Q: The target is a lysozyme inhibitor LprI family protein from Burkholderiales.

Target sequence: MRCTLLALATVSIVTLSHAKVDCKKAMTTLDINACAQADFEVVEKKLNDTYRRVMKSLSKPDEGLAYAEIKKGLIEAQRAWVVFRQKDCDAYYTLHASGTIRTVMYIGCMQNHAEQRIKALEEYAL

Starting minibinder: VKEKLEKIKEEVKIGEEAEEELINVPEGKEEEEFFEKYEKKVKELIKEFEEFKKKYENDPELLEDIEILSFKIGNLYDMFVIMPPQ

Backbone model:
């Protein structure tokens, strides 16, 4: 039971290196992207925390068949959603293919989807 | 440099294809083995990518690729490491 909370620290292994950037004054492409990445990481953590919380709430043993059916459907929906977000944002990245802003547009796409998904998942959390 | 970058990109593509294939994997033991396989592969990919990133993070020709790969690898981590029941 020692370190399940520390599993959240391992997510930082896959995150981009964050420059120590004042995001209120970010003006270069490098700084803007770093700030967008930091914002995304906060939202992505909230998404994963929300998903796990909802899965726990649906796993309670005296909830009957309705919770089991909801949980199964939501697991399948979340897996499909991860694939959908990835493809949607890849297409969005291609739309901006000739611009220096295509990376920040991609990050924004990923974040916007995560924010919408959080709201949808919270409908299941009573 | 370029050969190693392309290897990482291919590993990411393989992981993304596995995400798509997951909807066809039967529930139960087959599903558990699928997640165990790709959890291992994703953790190995992260280690390889972090070594690559540390070596080349200041190379402006590689910066965009590194940034995008970080997000794609993060997405694979979410699917195969975070989302499965612990």
């Amino acid at each position: 039971m020692r370190c399940t909370l520390l599993a959240l620290a391992t997510v930082s292994i896959v995150t981009l290196s964050h420059a120590k950037v004042d995001c209120k004054k970010a003006m270069t492409t490098l700084d803007i992207n770093a700030c967008a990445q930091a914002d995304f990481e906060v939202v992505e953590k909230k998404l994963n925390d929300t998903y796990r919380r909802v899965m726990k709430s649906l796993s309670k043993p005296d909830e009957g068949l309705a919770y089991a059916e909801i949980k199964k459907g939501l697991i399948e929906a979340q897996r499909a959603w991860v694939v959908f977000r990835q493809k949607d944002c890849d297409a969005y990245y291609t739309l901006h293919a000739s611009g220096t802003i295509r990376t920040v547009m991609y990050i924004g796409c990923m974040q916007n989807h995560a924010e919408q998904r959080i709201k949808a998942l919270e409908e299941y959390a009573l | 440099v370029k050969e190693k970058l392309e290897k990482i990109k291919e590993e990411v593509k393989i992981g993304e294809e596995a995400e798509e294939e997951l909807i066809n994997v039967p529930e139960g033991k087959e599903e558990e083995e699928f997640f165990e396989k790709y959890e291992k592969k994703v953790k190995e990919l992260i280690k390889e990518f972090e070594e690559f990133k540390k070596k080349y993070e200041n190379d402006p020709e590689l910066l965009e690729d590194i940034e995008i790969l970080s997000f794609k690898i993060g997405n694979l981590y979410d699917m195969f490491v975070i989302m499965p029941p612990q």

All structures and outcomes here are computed predictions, not measurements.

What happens when the binder takes E50→V, E67→V and D78→N?

A: Predicted binding is essentially unchanged, so the starting design remains the parent. In helix 3, N78 sheds the aspartate's like-charge pairing with target E44 and hydrogen-bonds to both E44 and N48. V67 rests on target T103 as the glutamate did, and V50 in helix 2 picks up target I13.

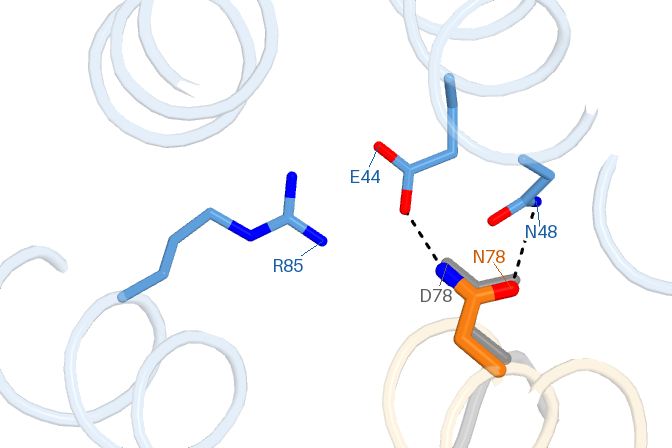
Binder D78→N near target E44, N48 and R85, with the old side chain gray, the new one orange and target residues blue. Each close-up shows one of several predicted models, with close polar atoms joined by dashes; the text goes by what most predictions agree on, which may be fewer bonds.

Q: What about E20→R with I46→V?

A: The pair is predicted to diminish binding sharply, leaving no reliable placement for the binder. Its E20, in helix 1, lies against target V83 and forms a salt bridge with K87, which arginine would probably repel. I46 has no regular target contact, though its substitution may contribute.

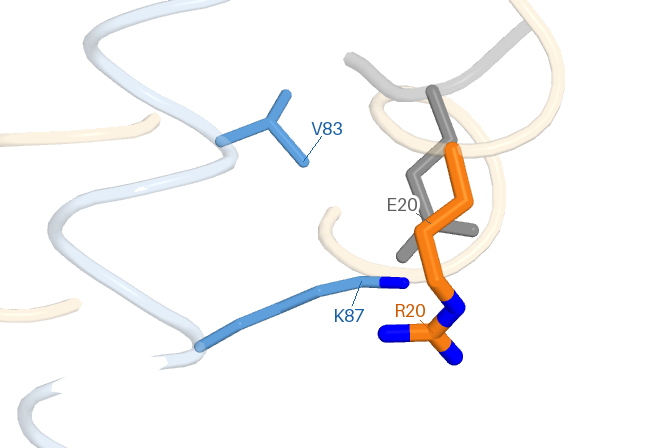
Binder E20→R beside target V83 and K87.

Q: And E64→R with M79→R?

A: Binding is predicted to diminish greatly, and the complex becomes uncertain. In the parent, E64 hydrogen-bonds to target Y93 and pairs with R102, while M79 leans on target R79 and V82. Each substitution would put a positive charge beside a target arginine, a plausible source of repulsion.

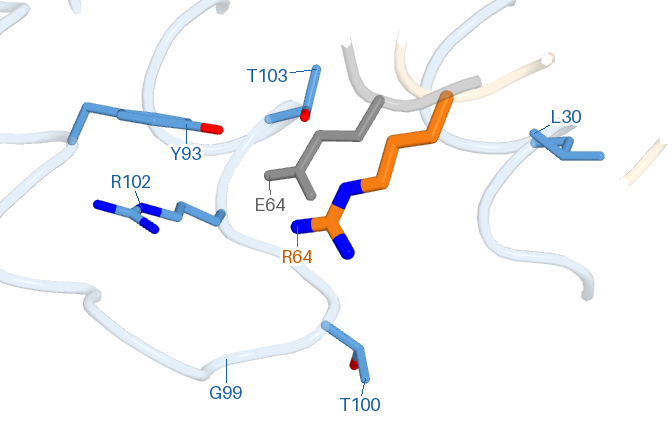
Binder E64→R near target Y93, R102 and T103.

Q: How does E27→R with I68→V fare?

A: This mutant is predicted to diminish binding and has no dependable pose. The binder's loop residue E27 pairs with target K72, although it also sits near acidic E76. I68 in helix 3 contacts target Y93 and Y106. Either the charge reversal or the shorter side chain could be responsible.

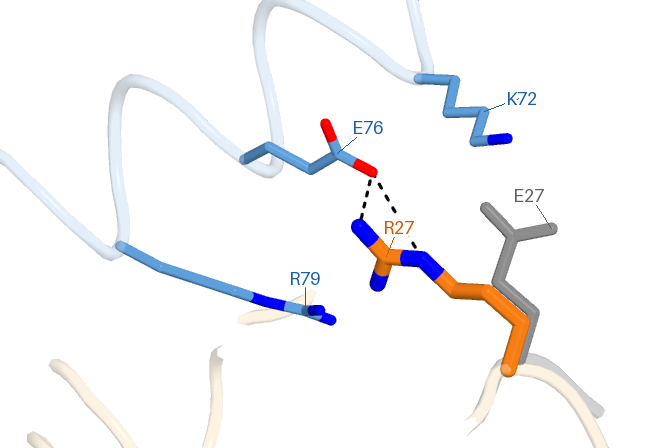
Binder E27→R with target K72, E76 and R79.

Q: Suppose the substitutions are E64→N, E67→W and Y77→F.

A: Together they are predicted to diminish binding, with the binder's position unresolved. Asparagine cannot keep the salt bridge to target R102, and tryptophan may crowd target T103. The parent's Y77 makes no consistent target contact.

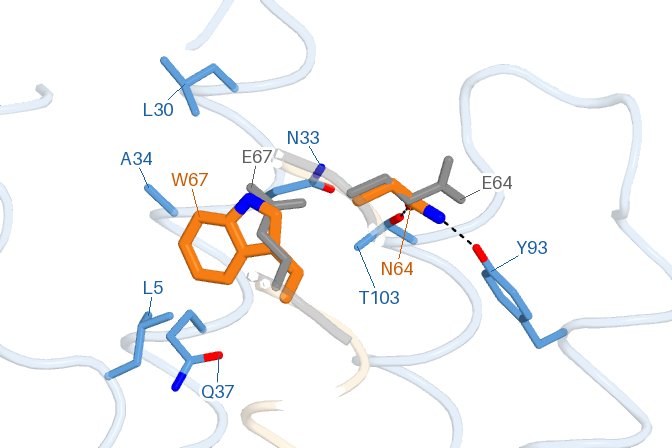
Binder E67→W and E64→N near target N33, Q37, Y93 and T103.

Q: What do E16→G and K53→E do?

A: Predicted binding holds about level, though the pose shifts, and the parent stays. Glycine removes a helix 1 charge near target D90 but makes no lasting contact. Neither lysine nor glutamate at binder position 53 steadily engages the target.

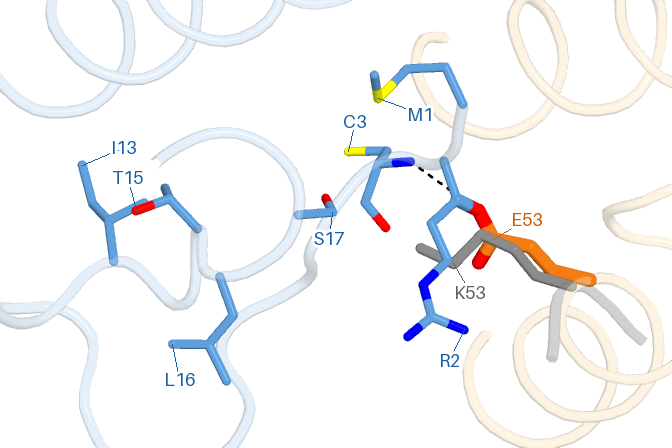
Binder K53→E with target R2, I13 and L16.

Q: What comes of E64→K with D78→F?

A: They are predicted to diminish binding, and no trustworthy complex emerges. Lysine would face target R102 with a like charge. Phenylalanine would give up the parent's hydrogen bond to target N48 and bring a bulky ring into a polar spot.

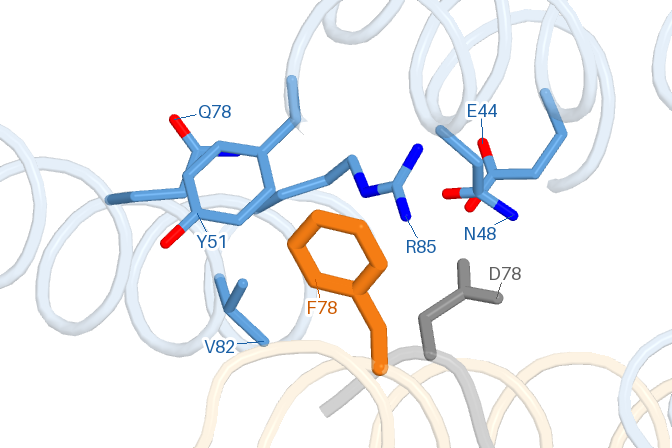
Binder D78→F among target E44, N48, Y51 and R85.

Q: And E20→T with I73→V?

A: The mutant is predicted to diminish binding. Short, neutral T20 only grazes target V83 and K87, without the salt bridge, and binder M83 loses its contact with target R79. Binder position 73 has no steady partner before or after, making position 20 the likelier cause.

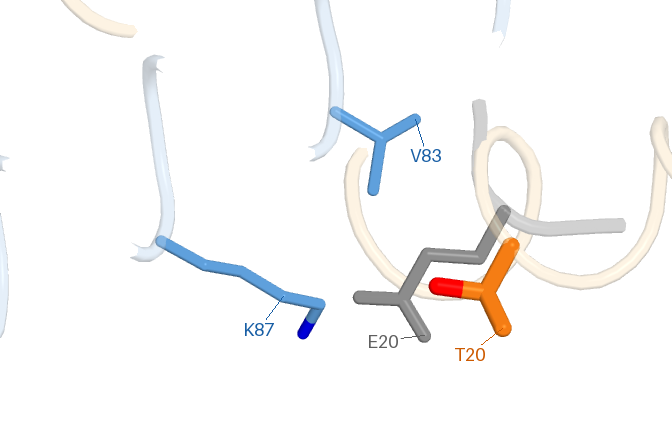
Binder E20→T next to target V83 and K87.

Q: What does I68→V do alone?

A: By itself it is predicted to diminish binding, leaving the pose in doubt. Valine is one carbon smaller than the isoleucine that meets target Y93 and Y106, so this parent may depend on that extra reach.

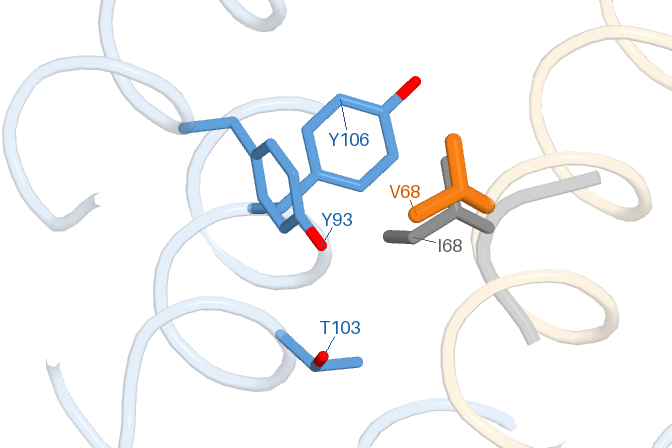
Binder I68→V with target Y93, T103 and Y106.

Q: How about N75→S in helix 3?

A: There is little predicted change in binding, and the parent is retained. The asparagine hydrogen-bonds to target R85 and Q86, whereas serine merely brushes V82 and Q86 in a shifted pose. Those bonds appear dispensable here.

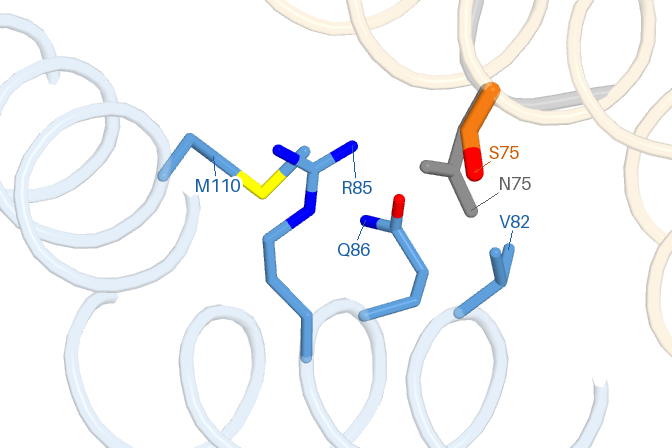
Binder N75→S near target V82, R85 and Q86.

Q: What is the effect of E20→F?

A: This single substitution is predicted to diminish binding, with no settled pose. A ring could in principle cover target V83, but it cannot form a salt bridge with K87. That suggests the binder's negative charge matters here.

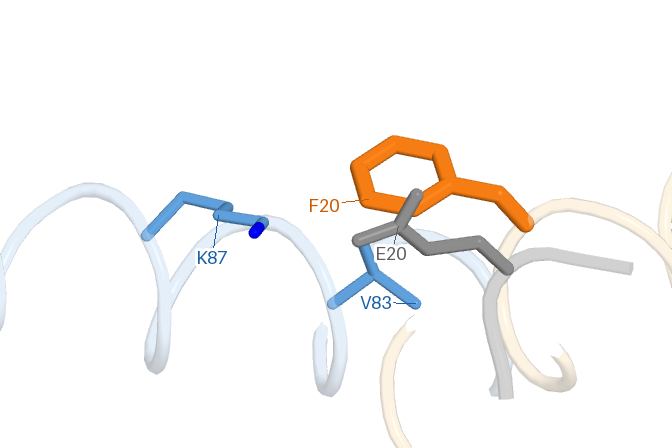
Binder E20→F beside target V83 and K87.

Q: What if E67→R, K72→D and D78→S come together?

A: The prediction is diminished binding and an uncertain complex. Binder K72 pairs with target D90, so aspartate would turn attraction into repulsion. The substitutions facing target T103 and N48 could also play a part.

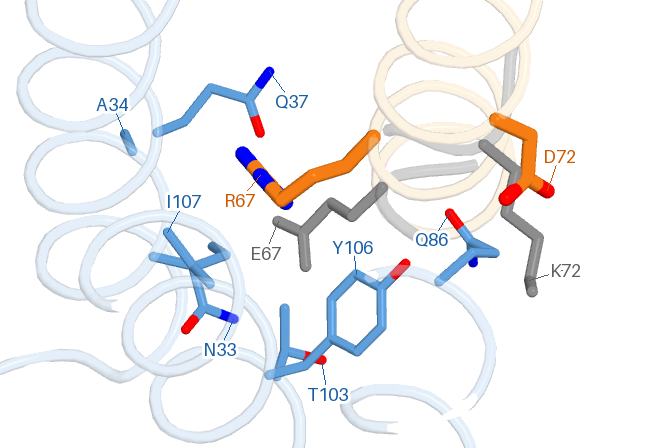
Binder E67→R and K72→D near target Q37, Q86, T103 and Y106.

Q: And E19→I, E31→V and I73→T?

A: These are predicted to diminish binding, without a credible pose. The clearest sacrifice is the salt bridge from binder E31, in helix 2, to target R79. The parent's E19 only skims target V82 and V83, and I73 has no stable target contact.

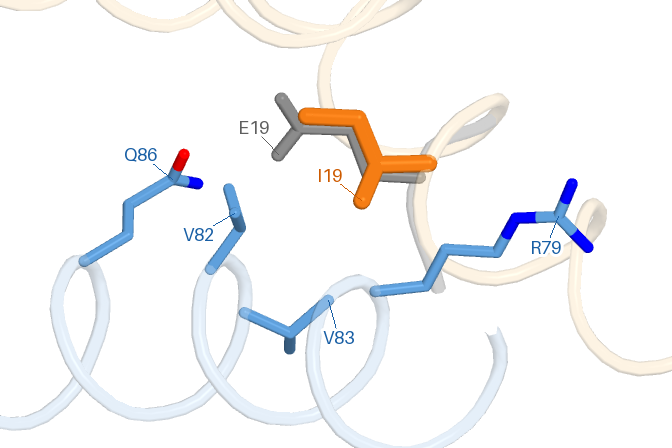
Binder E19→I with target R79, V82, V83 and Q86.

Q: What follows from E20→G, E64→P and F71→Y?

A: Binding is predicted to diminish, and the binder cannot be placed reliably. Its salt bridges to target K87 and R102 both become impossible, and proline may distort helix 3. F71 nestles among target Q37, F40, Y106 and I107, a largely nonpolar site that might resist tyrosine's hydroxyl.

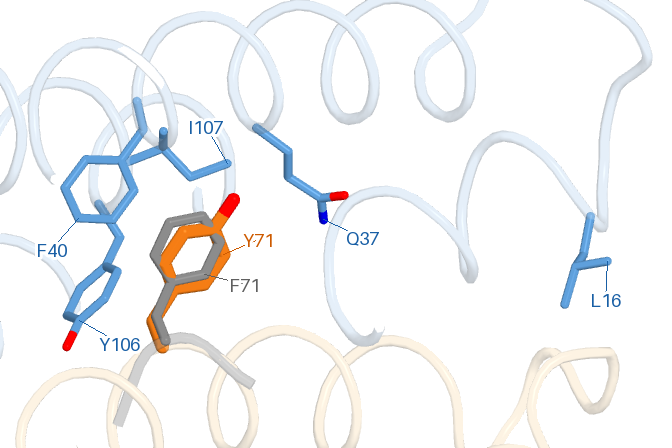
Binder F71→Y among target Q37, F40, Y106 and I107.

Q: What about F35→P, L63→K and F71→Y?

A: The combination is predicted to diminish binding severely, with no convincing pose. Proline removes the binder ring lying on target R79 and may break helix 2. Lysine adds charge where leucine lightly meets target L30. Tyrosine again comes with other substitutions, so its own effect is unknown.

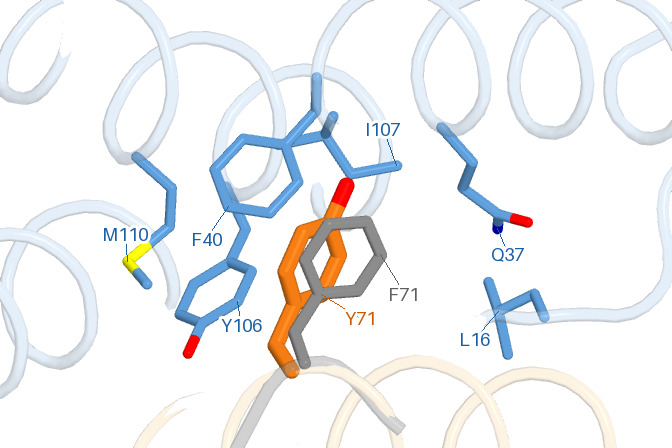
Binder F71→Y laid onto the parent's pose, with target Q37, F40, Y106, I107 and M110.

Q: How does I23→L in helix 1 turn out?

A: It is predicted to boost binding greatly, and this mutant becomes the parent. The isoleucine has no steady target contact, but leucine settles against target R79 and A80 as the pose shifts. The two are the same size, so shape is the likely explanation: leucine branches farther from the backbone and also suits a helix better.

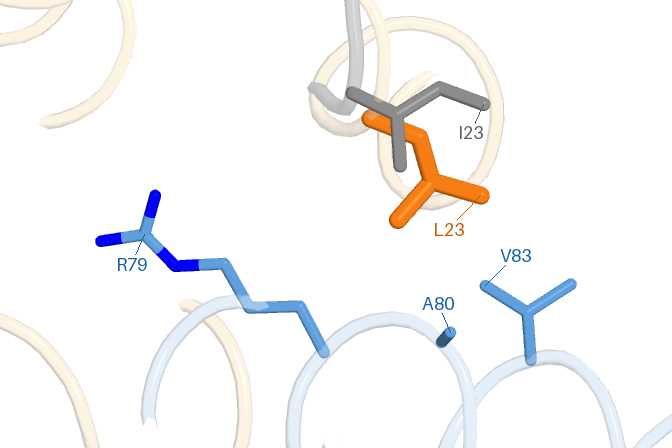
Binder I23→L near target R79, A80 and V83.

Q: On that parent, what do L23→W and E67→H do?

A: They are predicted to diminish binding steeply, so L23 and E67 stay. Tryptophan keeps target A80 but loses R79, and binder E20 slips off target V83, perhaps because the large ring displaces helix 1. H67 still contacts target T103 but trades glutamate's hydrogen bond with N33 for one with Q37. A new salt bridge between binder D78 and target R85 in the shifted pose does not compensate.

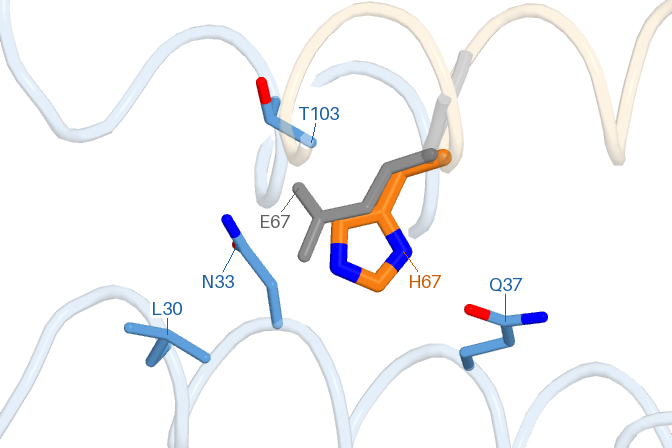
Binder E67→H with target L30, N33, Q37 and T103.

Q: What about I68→V with F71→I?

A: This pair is predicted to boost binding, and both enter the parent. I71 keeps the ring's partners, target Q37, F40, Y106 and I107, and adds M110. V68 retains target Y93 but not Y106. Elsewhere, binder L23 reaches target V83, S70 hydrogen-bonds to Q37, and E64 moves its hydrogen bond from Y93 to T103, while E20 no longer lies against K87.

The smaller side chains may seat helix 3 more snugly. Since I68→V alone diminishes predicted binding in the starting design, its effect seems to depend on context, whether I71, L23 or both.

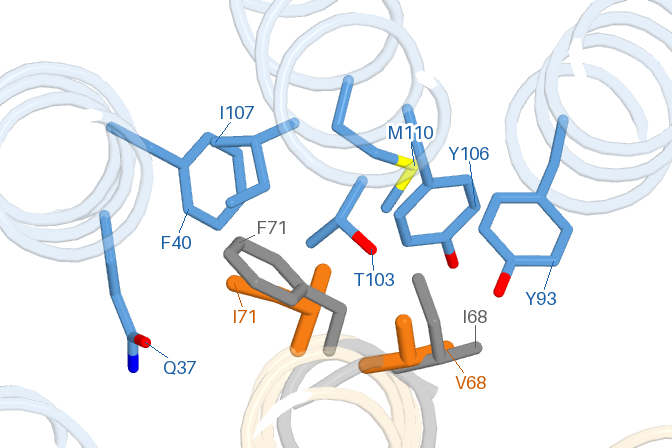
Binder F71→I and I68→V among target F40, Y93, Y106, I107 and M110.

Q: And E19→M, L63→Q and P85→L?

A: The three are predicted to boost binding and are carried forward. M19 rests on target V82, which glutamate hardly reaches, and Q63 keeps leucine's contact with target L30. L85 loses proline's faint touch on target R79, but the neighboring binder Q86 now meets target R52 and M55. Better nonpolar contact and a freer tail could both help, though neither is tested separately.

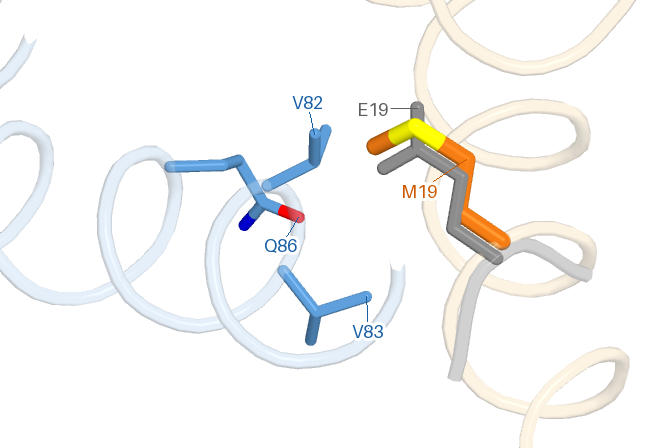
Binder E19→M beside target V82, V83 and Q86.

Q: Which design is best overall?

A: This last mutant, combining E19→M, I23→L, L63→Q, I68→V, F71→I and P85→L. It has a confidently modelled interface and is predicted to bind far better than the start.

Final sequence: VKEKLEKIKEEVKIGEEAMEELLNVPEGKEEEEFFEKYEKKVKELIKEFEEFKKKYENDPELQEDIEVLSIKIGNLYDMFVIMPLQ

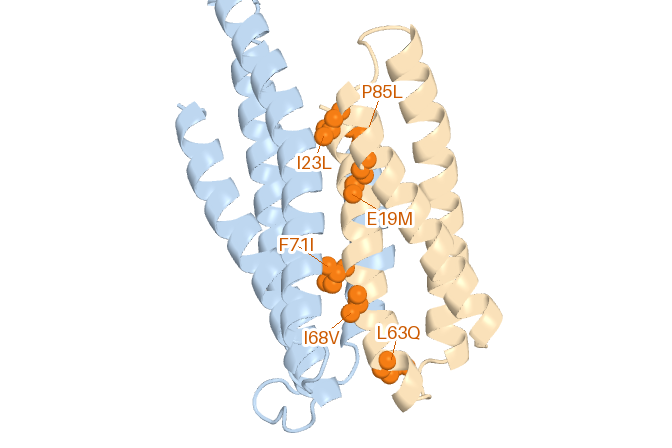
The final complex, with the target pale blue, the binder pale orange and side chains that differ from the start as orange spheres.

Q: What does this target want from a binder?

A: The predictions favor well-fitted nonpolar side chains on two patches. Around target R79, A80, V82 and V83, the binder uses M19, L22, L23, F35, M79 and M83, with leucine at 23 the only gain traced to a single substitution. Around target F40, Y93, Y106, I107 and M110, they favor V68 and I71 together.

They also favor keeping complementary charges: binder E20, E27, E31 and E64 opposite target K87, K72, R79 and R102, and binder K72 opposite target D90. The evidence is firmest for E20, since the others change only in combination. The polar contacts of binder N75 and D78 seem more adaptable, as serine and asparagine, respectively, appear in mutants with little predicted change.

The predictions argue against reversing or removing those paired charges and against shortening position 68 alone in the starting design. More tentatively, they disfavor prolines at helical contact positions and large rings at binder positions 23, 67 and 78.